Sequence changes in a nanobody modelled against a bacterial DUF1579 protein

An arginine in a loop of the target, a bacterial DUF1579 domain-containing protein, stood out in a site otherwise formed largely of valines, leucines and small polar residues, with an aspartate on a nearby strand. The binder was a nanobody (VHH) of 125 residues. All structures and binding effects described here were predicted by computation, and none was measured.

Target sequence: MRHLVFSLAALFAGLTTVAAAQNPPAPTPAPHPAAAAPQAGAKLADYAGTWDTKTMVGPKDSVVATYTLTVSADGKTWTRQFPNRDPIATRVLAFGGDSVVTETGPYQSVLRTGQMVTTWTTGHYHGKTMTGTFEAHYASGDVLKGKISATRR

Starting nanobody: QVQLQESGGGLVQAGGSLRLSCAASGGTDIIGLMGWFRQAPGKEREFVAASDGLADKTYYADSVRGRFTISRDNAKNTVYLEMNSLKPEDTAVYYCAAQLVGTRWGLREENFNFWGQGTQVTVSS

Residues were numbered sequentially along each chain, not by an antibody scheme. In the starting model, the arginine, target Arg112, formed a salt bridge with binder Asp52 and lay against binder Trp105. CDR1 met target Ser62 and Val64, CDR2 also reached target Val57 and Asp142, and CDR3 ran along target Leu111 to Thr113, with binder Val101 touching target Val64 and Leu111. Each mutant was made from the best design so far, termed the reference, and compared with it.

The first mutant carried p.Leu54Val in CDR2, where the leucine rested against target Val57. This binder was predicted to underperform the reference by a wide margin. It could not be placed reliably on the target, perhaps because valine, shorter and branched nearer the backbone, could not make the same hydrophobic contact.

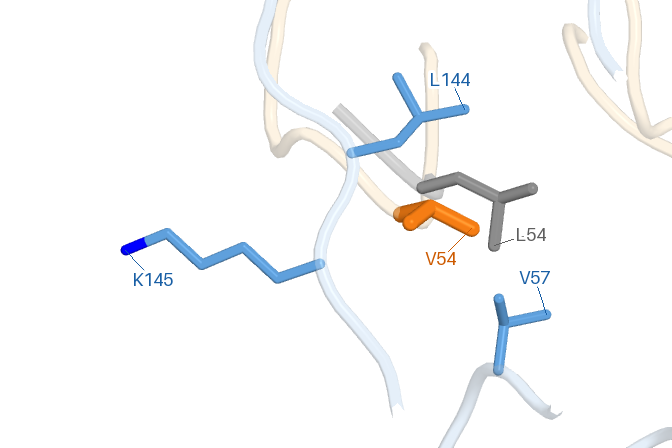
The p.Leu54Val mutant laid onto the earlier pose near target Val57, Leu144 and Lys145, with the old side chain gray, the new one orange and target residues blue. Here and below, any dashes link polar atoms that lie close in one sampled model; the text follows the consensus of the predictions, so the two can differ.

The edits p.Ala55Gly and p.Thr103Val were made together. Binder Ala55, in CDR2, grazed target Arg112, Val143 and Leu144, while Thr103, in CDR3, shared a backbone hydrogen bond with target Thr113. Predicted binding was greatly weakened relative to the reference. No dependable pose emerged, and the cost of a more flexible glycine could not be separated from that of losing the threonine hydroxyl.

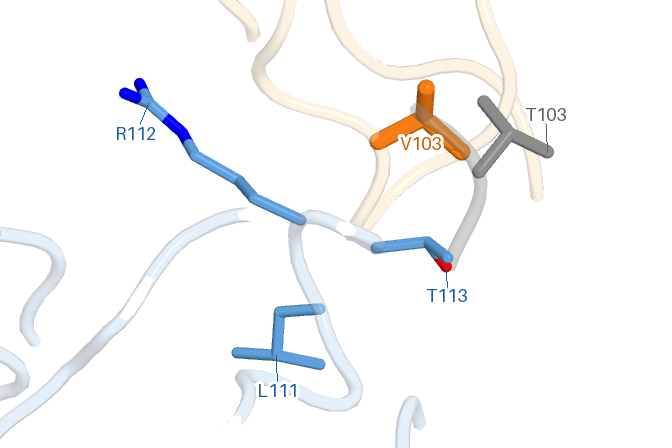
The p.Thr103Val edit laid onto the earlier pose, with target Leu111, Arg112 and Thr113.

In p.Leu54Thr, the leucine beside target Val57 gave way to a small polar residue. The variant was dropped, with far worse computed binding. Its position on the target was again uncertain. Threonine is shaped much like valine, so both results suggested that a short, branched side chain suited this spot poorly.

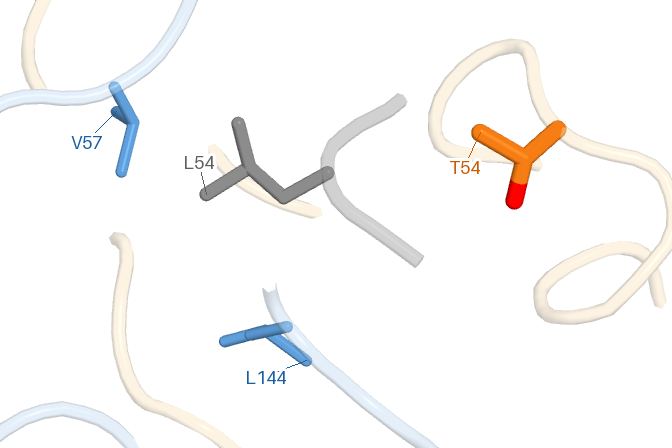
The p.Leu54Thr mutant laid onto the earlier pose, with target Val57 and Leu144.

The edit p.Arg104Gln neutralised a CDR3 residue that only brushed target Thr113 and Gly114. The sequence containing it was predicted to bind more tightly and became the reference. Gln104 kept a slight contact with target Thr113, which did not explain the gain. Removing a positive charge from the vicinity of target Arg112 may have helped.

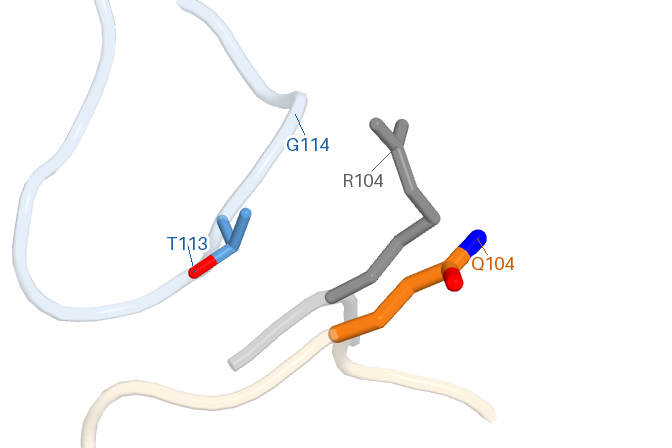
The p.Arg104Gln edit beside target Thr113 and Gly114.

In CDR1, p.Ile30Val shortened a side chain that lay against target Val64. The resulting binder outbound the reference in the prediction and replaced it. Val30 held the same contact, so the smaller hydrophobic group may simply have fitted more easily against this strand.

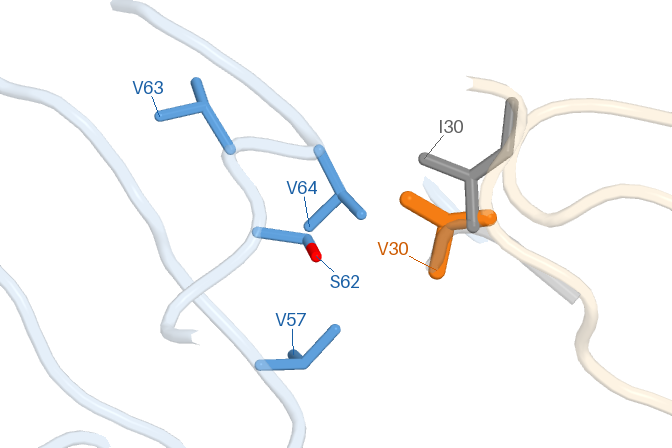
The p.Ile30Val edit with target Val57, Ser62, Val63 and Val64.

The edit p.Asp52Ser removed the CDR2 carboxylate that paired with target Arg112 but also sat near the like charge of target Asp142. Computed binding was weakened relative to the reference. The nanobody adopted another pose, in which Ser52 merely skimmed target Leu93. The salt bridge had probably contributed more than the neighbouring repulsion had cost.

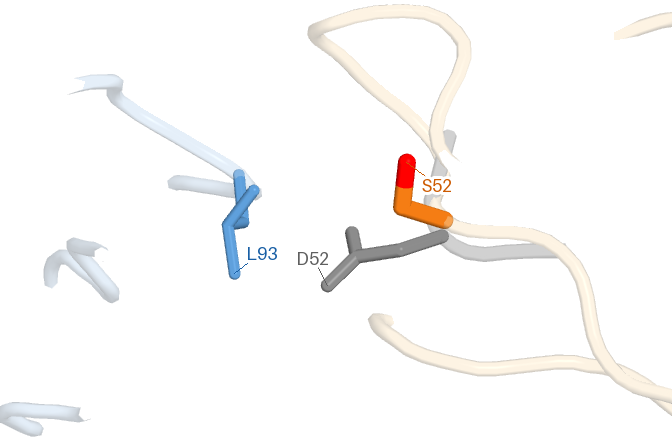
The p.Asp52Ser edit near target Leu93, with the old binder laid onto the new pose.

With p.Trp105Tyr, a smaller aromatic ring replaced the CDR3 indole that lay against target Arg112. This variant was predicted to bind far worse and was set aside. The pose shifted, leaving Tyr105 in marginal contact with target Asp142. In this background, the smaller ring seemed insufficient to hold the original arrangement.

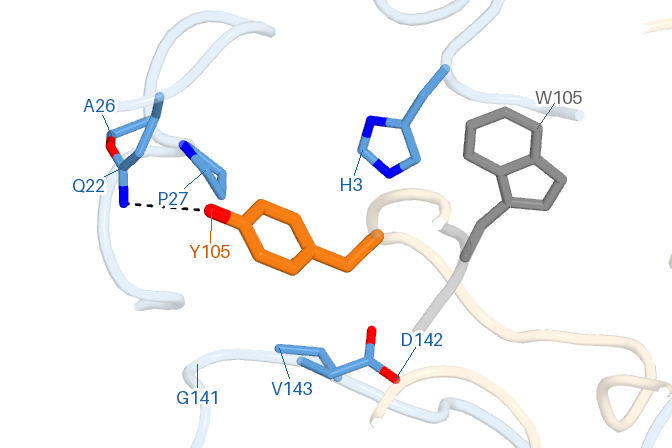
The p.Trp105Tyr edit with target residues including Gly141, Asp142 and Val143, the old binder laid onto the new pose.

The next mutant combined p.Ala55Ile with p.Trp105Tyr. Binder Ala55 lightly touched target Arg112, Asp142, Val143 and Leu144, and Trp105 rested on target Arg112. This sequence bound more tightly in the model, and both edits were carried forward. Ile55 settled against target Asp142 and Leu144, and Tyr105 lay on the arginine. Binder Asp52 was no longer close to target Asp142, although binder Tyr59 lost its hydrogen bond to that residue. Since the tyrosine alone had fared badly, the isoleucine made the difference between the two mutants, plausibly by supplying a hydrophobic anchor.

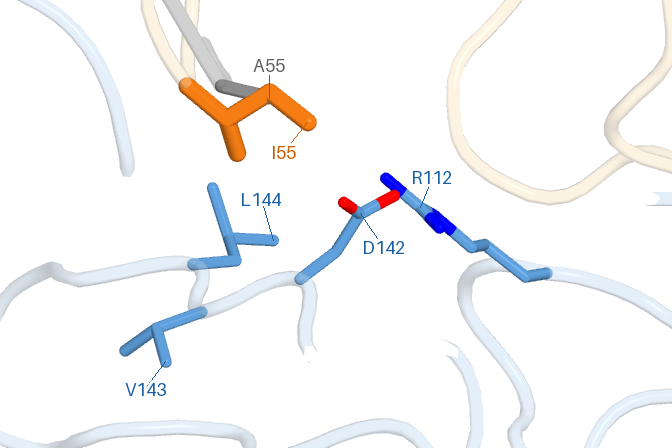
The p.Ala55Ile edit with target Arg112, Asp142, Val143 and Leu144, the old binder laid onto the new pose.

The edit p.Ile55Leu exchanged the side chain against target Asp142 and Leu144 for its isomer. The binder carrying it was expected to fall far short of the reference. Leu55 touched the same residues, so the contacts offered no explanation, although the position of the branch may have mattered for a close fit.

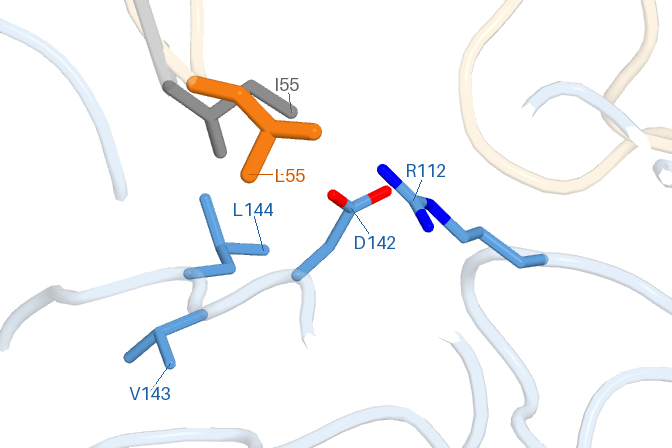
The p.Ile55Leu edit with target Arg112, Asp142, Val143 and Leu144.

The reversion p.Tyr105Trp restored the original residue opposite target Arg112, now in the presence of Ile55. Modelled binding was weakened relative to the reference. The indole still covered the arginine, but a backbone hydrogen bond to target Thr113 passed from binder Gly102 to Gln104, suggesting a small adjustment of CDR3. The preferred ring thus appeared to depend on position 55: tryptophan with alanine, tyrosine with isoleucine.

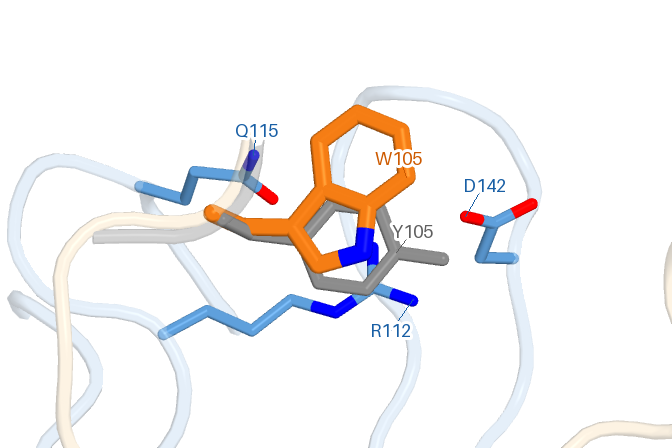
The p.Tyr105Trp edit with target Arg112, Gln115 and Asp142.

In p.Thr103Leu, a larger, nonpolar side chain was placed on the residue whose backbone bonded to target Thr113. The variant was rejected, its predicted binding being much worse. The backbone bond survived, which left the loss unexplained by contacts. Threonine may have supported the loop conformation through its small size or its hydroxyl.

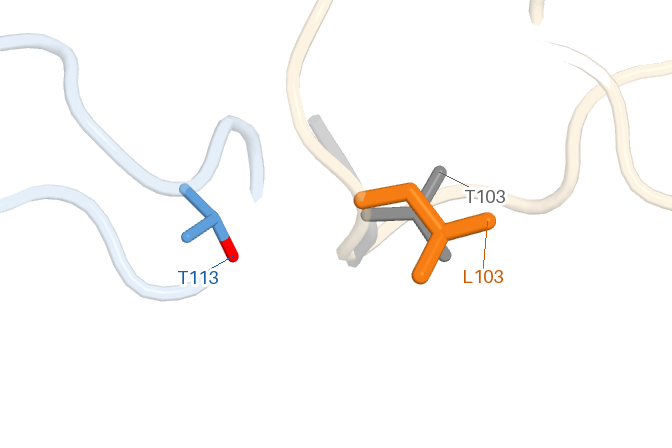
The p.Thr103Leu edit beside target Thr113.

The edit p.Lys57Asn removed the CDR2 charge that formed a salt bridge with target Asp142. The sequence containing it was predicted to bind much more loosely. Asn57 made a hydrogen bond to the same aspartate, but a short, neutral amide was evidently a poor substitute for the charge and reach of lysine.

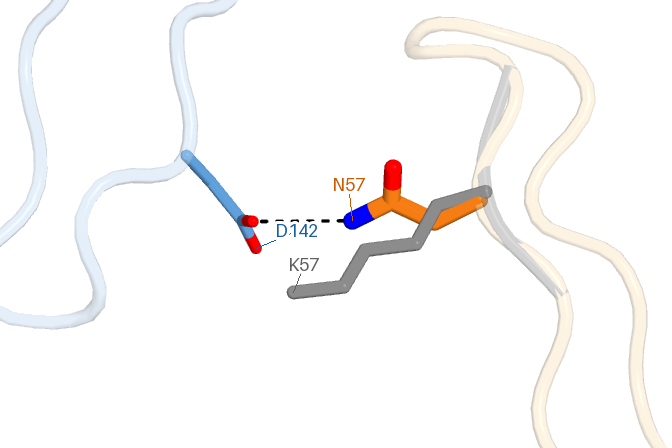
The p.Lys57Asn edit beside target Asp142, with the old binder laid onto the new pose.

A further mutant paired p.Val30Arg with p.Tyr105Ser, altering the valine against target Ser62 and Val64 and the ring against target Arg112. In the prediction, this binder greatly underperformed the reference. It had no well-defined pose. Either a long, charged residue in a small hydrophobic contact or the loss of the ring could have been responsible.

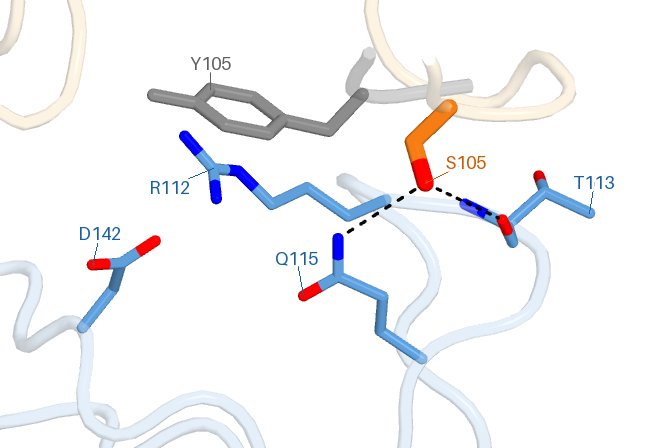
The p.Tyr105Ser edit with target Arg112, Thr113, Gln115 and Asp142.

The edit p.Gly53Leu added a side chain at a CDR2 position that had no persistent contact with the target. Predicted binding improved, and this mutant became the reference. Leu53 made no lasting contact either, so any benefit was presumably indirect, perhaps a stiffening of the loop that carried Asp52, Leu54 and Ile55.

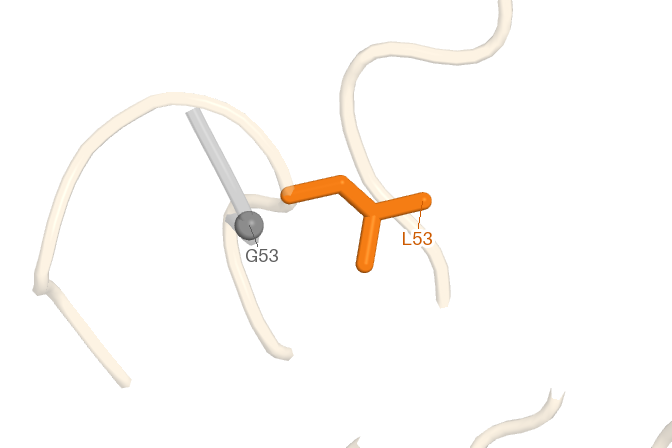
The p.Gly53Leu edit, with no target residue close enough to be drawn.

With p.Tyr105Glu, an acid replaced the ring lying on target Arg112. The variant was discarded, with far worse computed binding. Although glutamate could in principle pair with arginine, no reliable complex was obtained. It lacked a flat aromatic face and may also have been repelled by target Asp142.

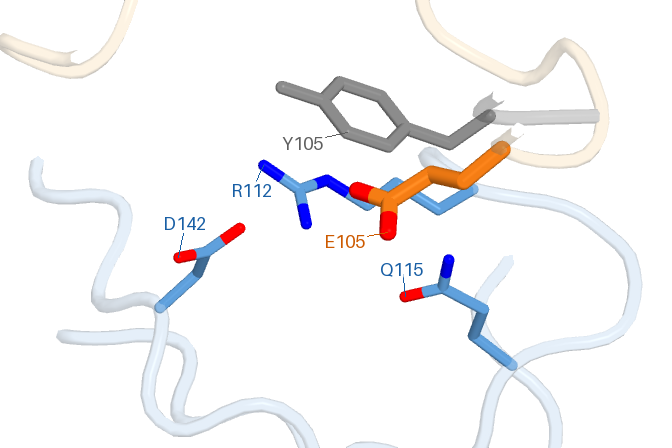
The p.Tyr105Glu mutant laid onto the earlier pose, with target Arg112, Gln115 and Asp142.

The edit p.Leu54Ile altered a leucine that by then touched both Val57 and Leu144 of the target. This sequence bound more loosely in the model and was not retained. Ile54 preserved both contacts. Like valine and threonine, however, isoleucine branches next to the backbone, which suggested that the shape of leucine mattered as well as its size.

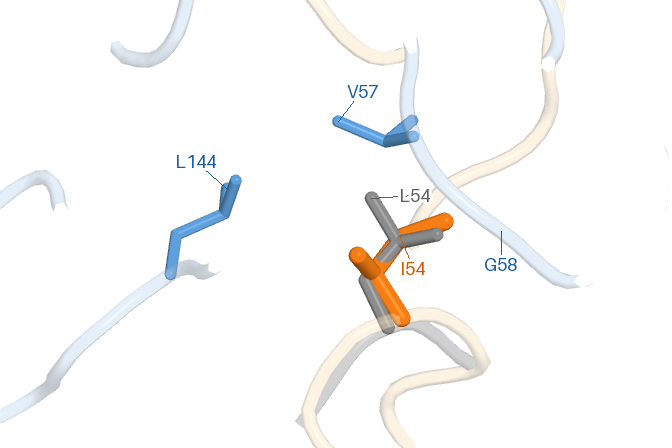
The p.Leu54Ile edit with target Val57, Gly58 and Leu144.

The edits p.Thr103Trp and p.Tyr105Asp together changed the CDR3 residues that bonded to the backbone of target Thr113 and covered target Arg112. The binder with both was predicted to fall well below the reference, by a large margin. No trustworthy pose was found. Neither edit was isolated, although each resembled an earlier unfavourable change: added bulk at 103 and an acid at 105.

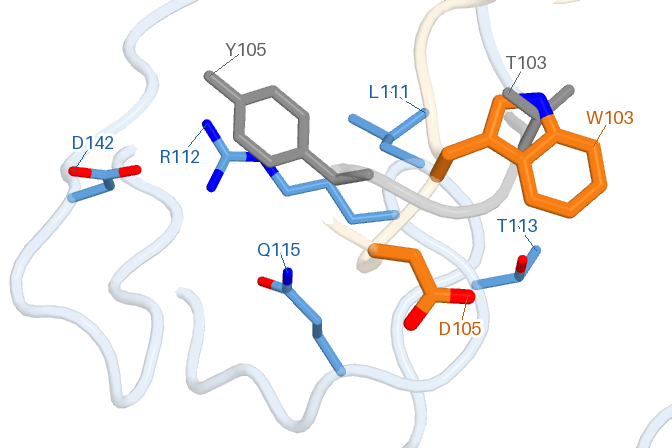
The p.Thr103Trp and p.Tyr105Asp edits laid onto the earlier pose, with target Leu111, Arg112, Thr113, Gln115 and Asp142.

In p.Tyr105Gln, a neutral amide took the place of the ring against target Arg112. Computed binding was greatly weakened relative to the reference. Gln105 still lay along the arginine and formed hydrogen bonds with it and with target Gln115. These apparently did not compensate for an aromatic face, which can stack on a guanidinium group in a cation–π interaction.

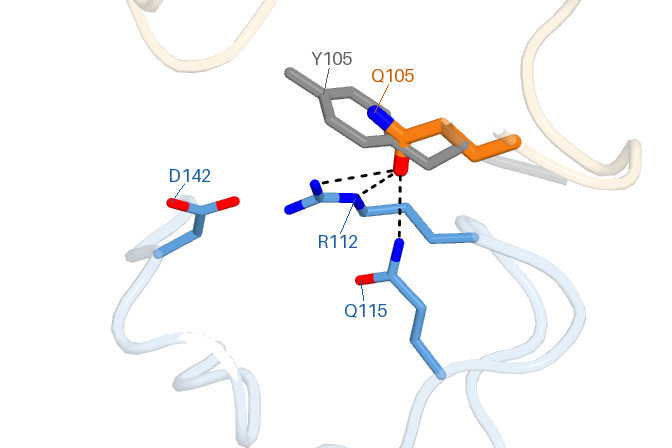
The p.Tyr105Gln edit with target Arg112, Gln115 and Asp142.

The best design overall carried p.Ile30Val, p.Gly53Leu, p.Ala55Ile, p.Arg104Gln and p.Trp105Tyr. It was predicted to bind far better than the starting nanobody, and its interface was modelled with confidence.

Final nanobody: QVQLQESGGGLVQAGGSLRLSCAASGGTDVIGLMGWFRQAPGKEREFVAASDLLIDKTYYADSVRGRFTISRDNAKNTVYLEMNSLKPEDTAVYYCAAQLVGTQYGLREENFNFWGQGTQVTVSS

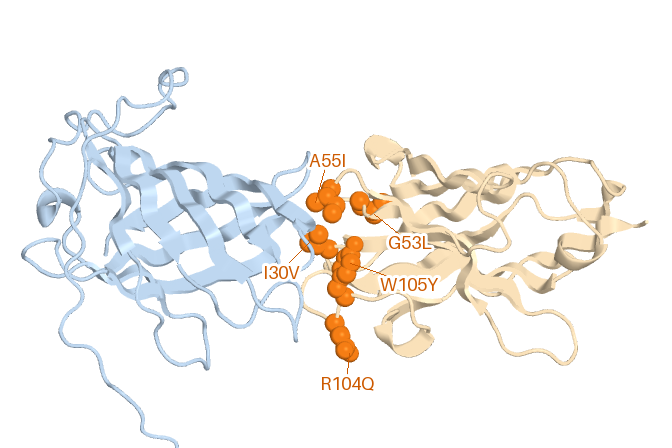
The whole final complex, with the target pale blue, the binder pale orange and side chains that differ from the start shown as orange spheres.

Taken together, the predictions favoured a binder that met target Arg112 with both an acid, Asp52, and an aromatic ring at 105, and that answered target Asp142 with the positive charge of Lys57. Tyrosine was the preferred ring only when Ile55 was present. Hydrophobic contacts called for particular shapes: binder Leu54 against target Val57 and Leu144, Ile55 against target Asp142 and Leu144, and Val30 against target Ser62 and Val64. In CDR3, Gly102 and Thr103 bonded backbone to backbone with target Leu111 and Thr113, and Val101 lay on target Val64 and Leu111, although positions 101 and 102 were never varied. At the margins, the binder fared better with glutamine than arginine at 104 and with leucine than glycine at 53.

The predictions disfavoured removing either salt bridge, placing a non-aromatic residue at 105, branching next to the backbone at 54, and putting leucine at 55 or 103. Even conservative swaps that kept the same contacts, or added hydrogen bonds, could lower predicted binding when they gave up the charge or shape that this site preferred.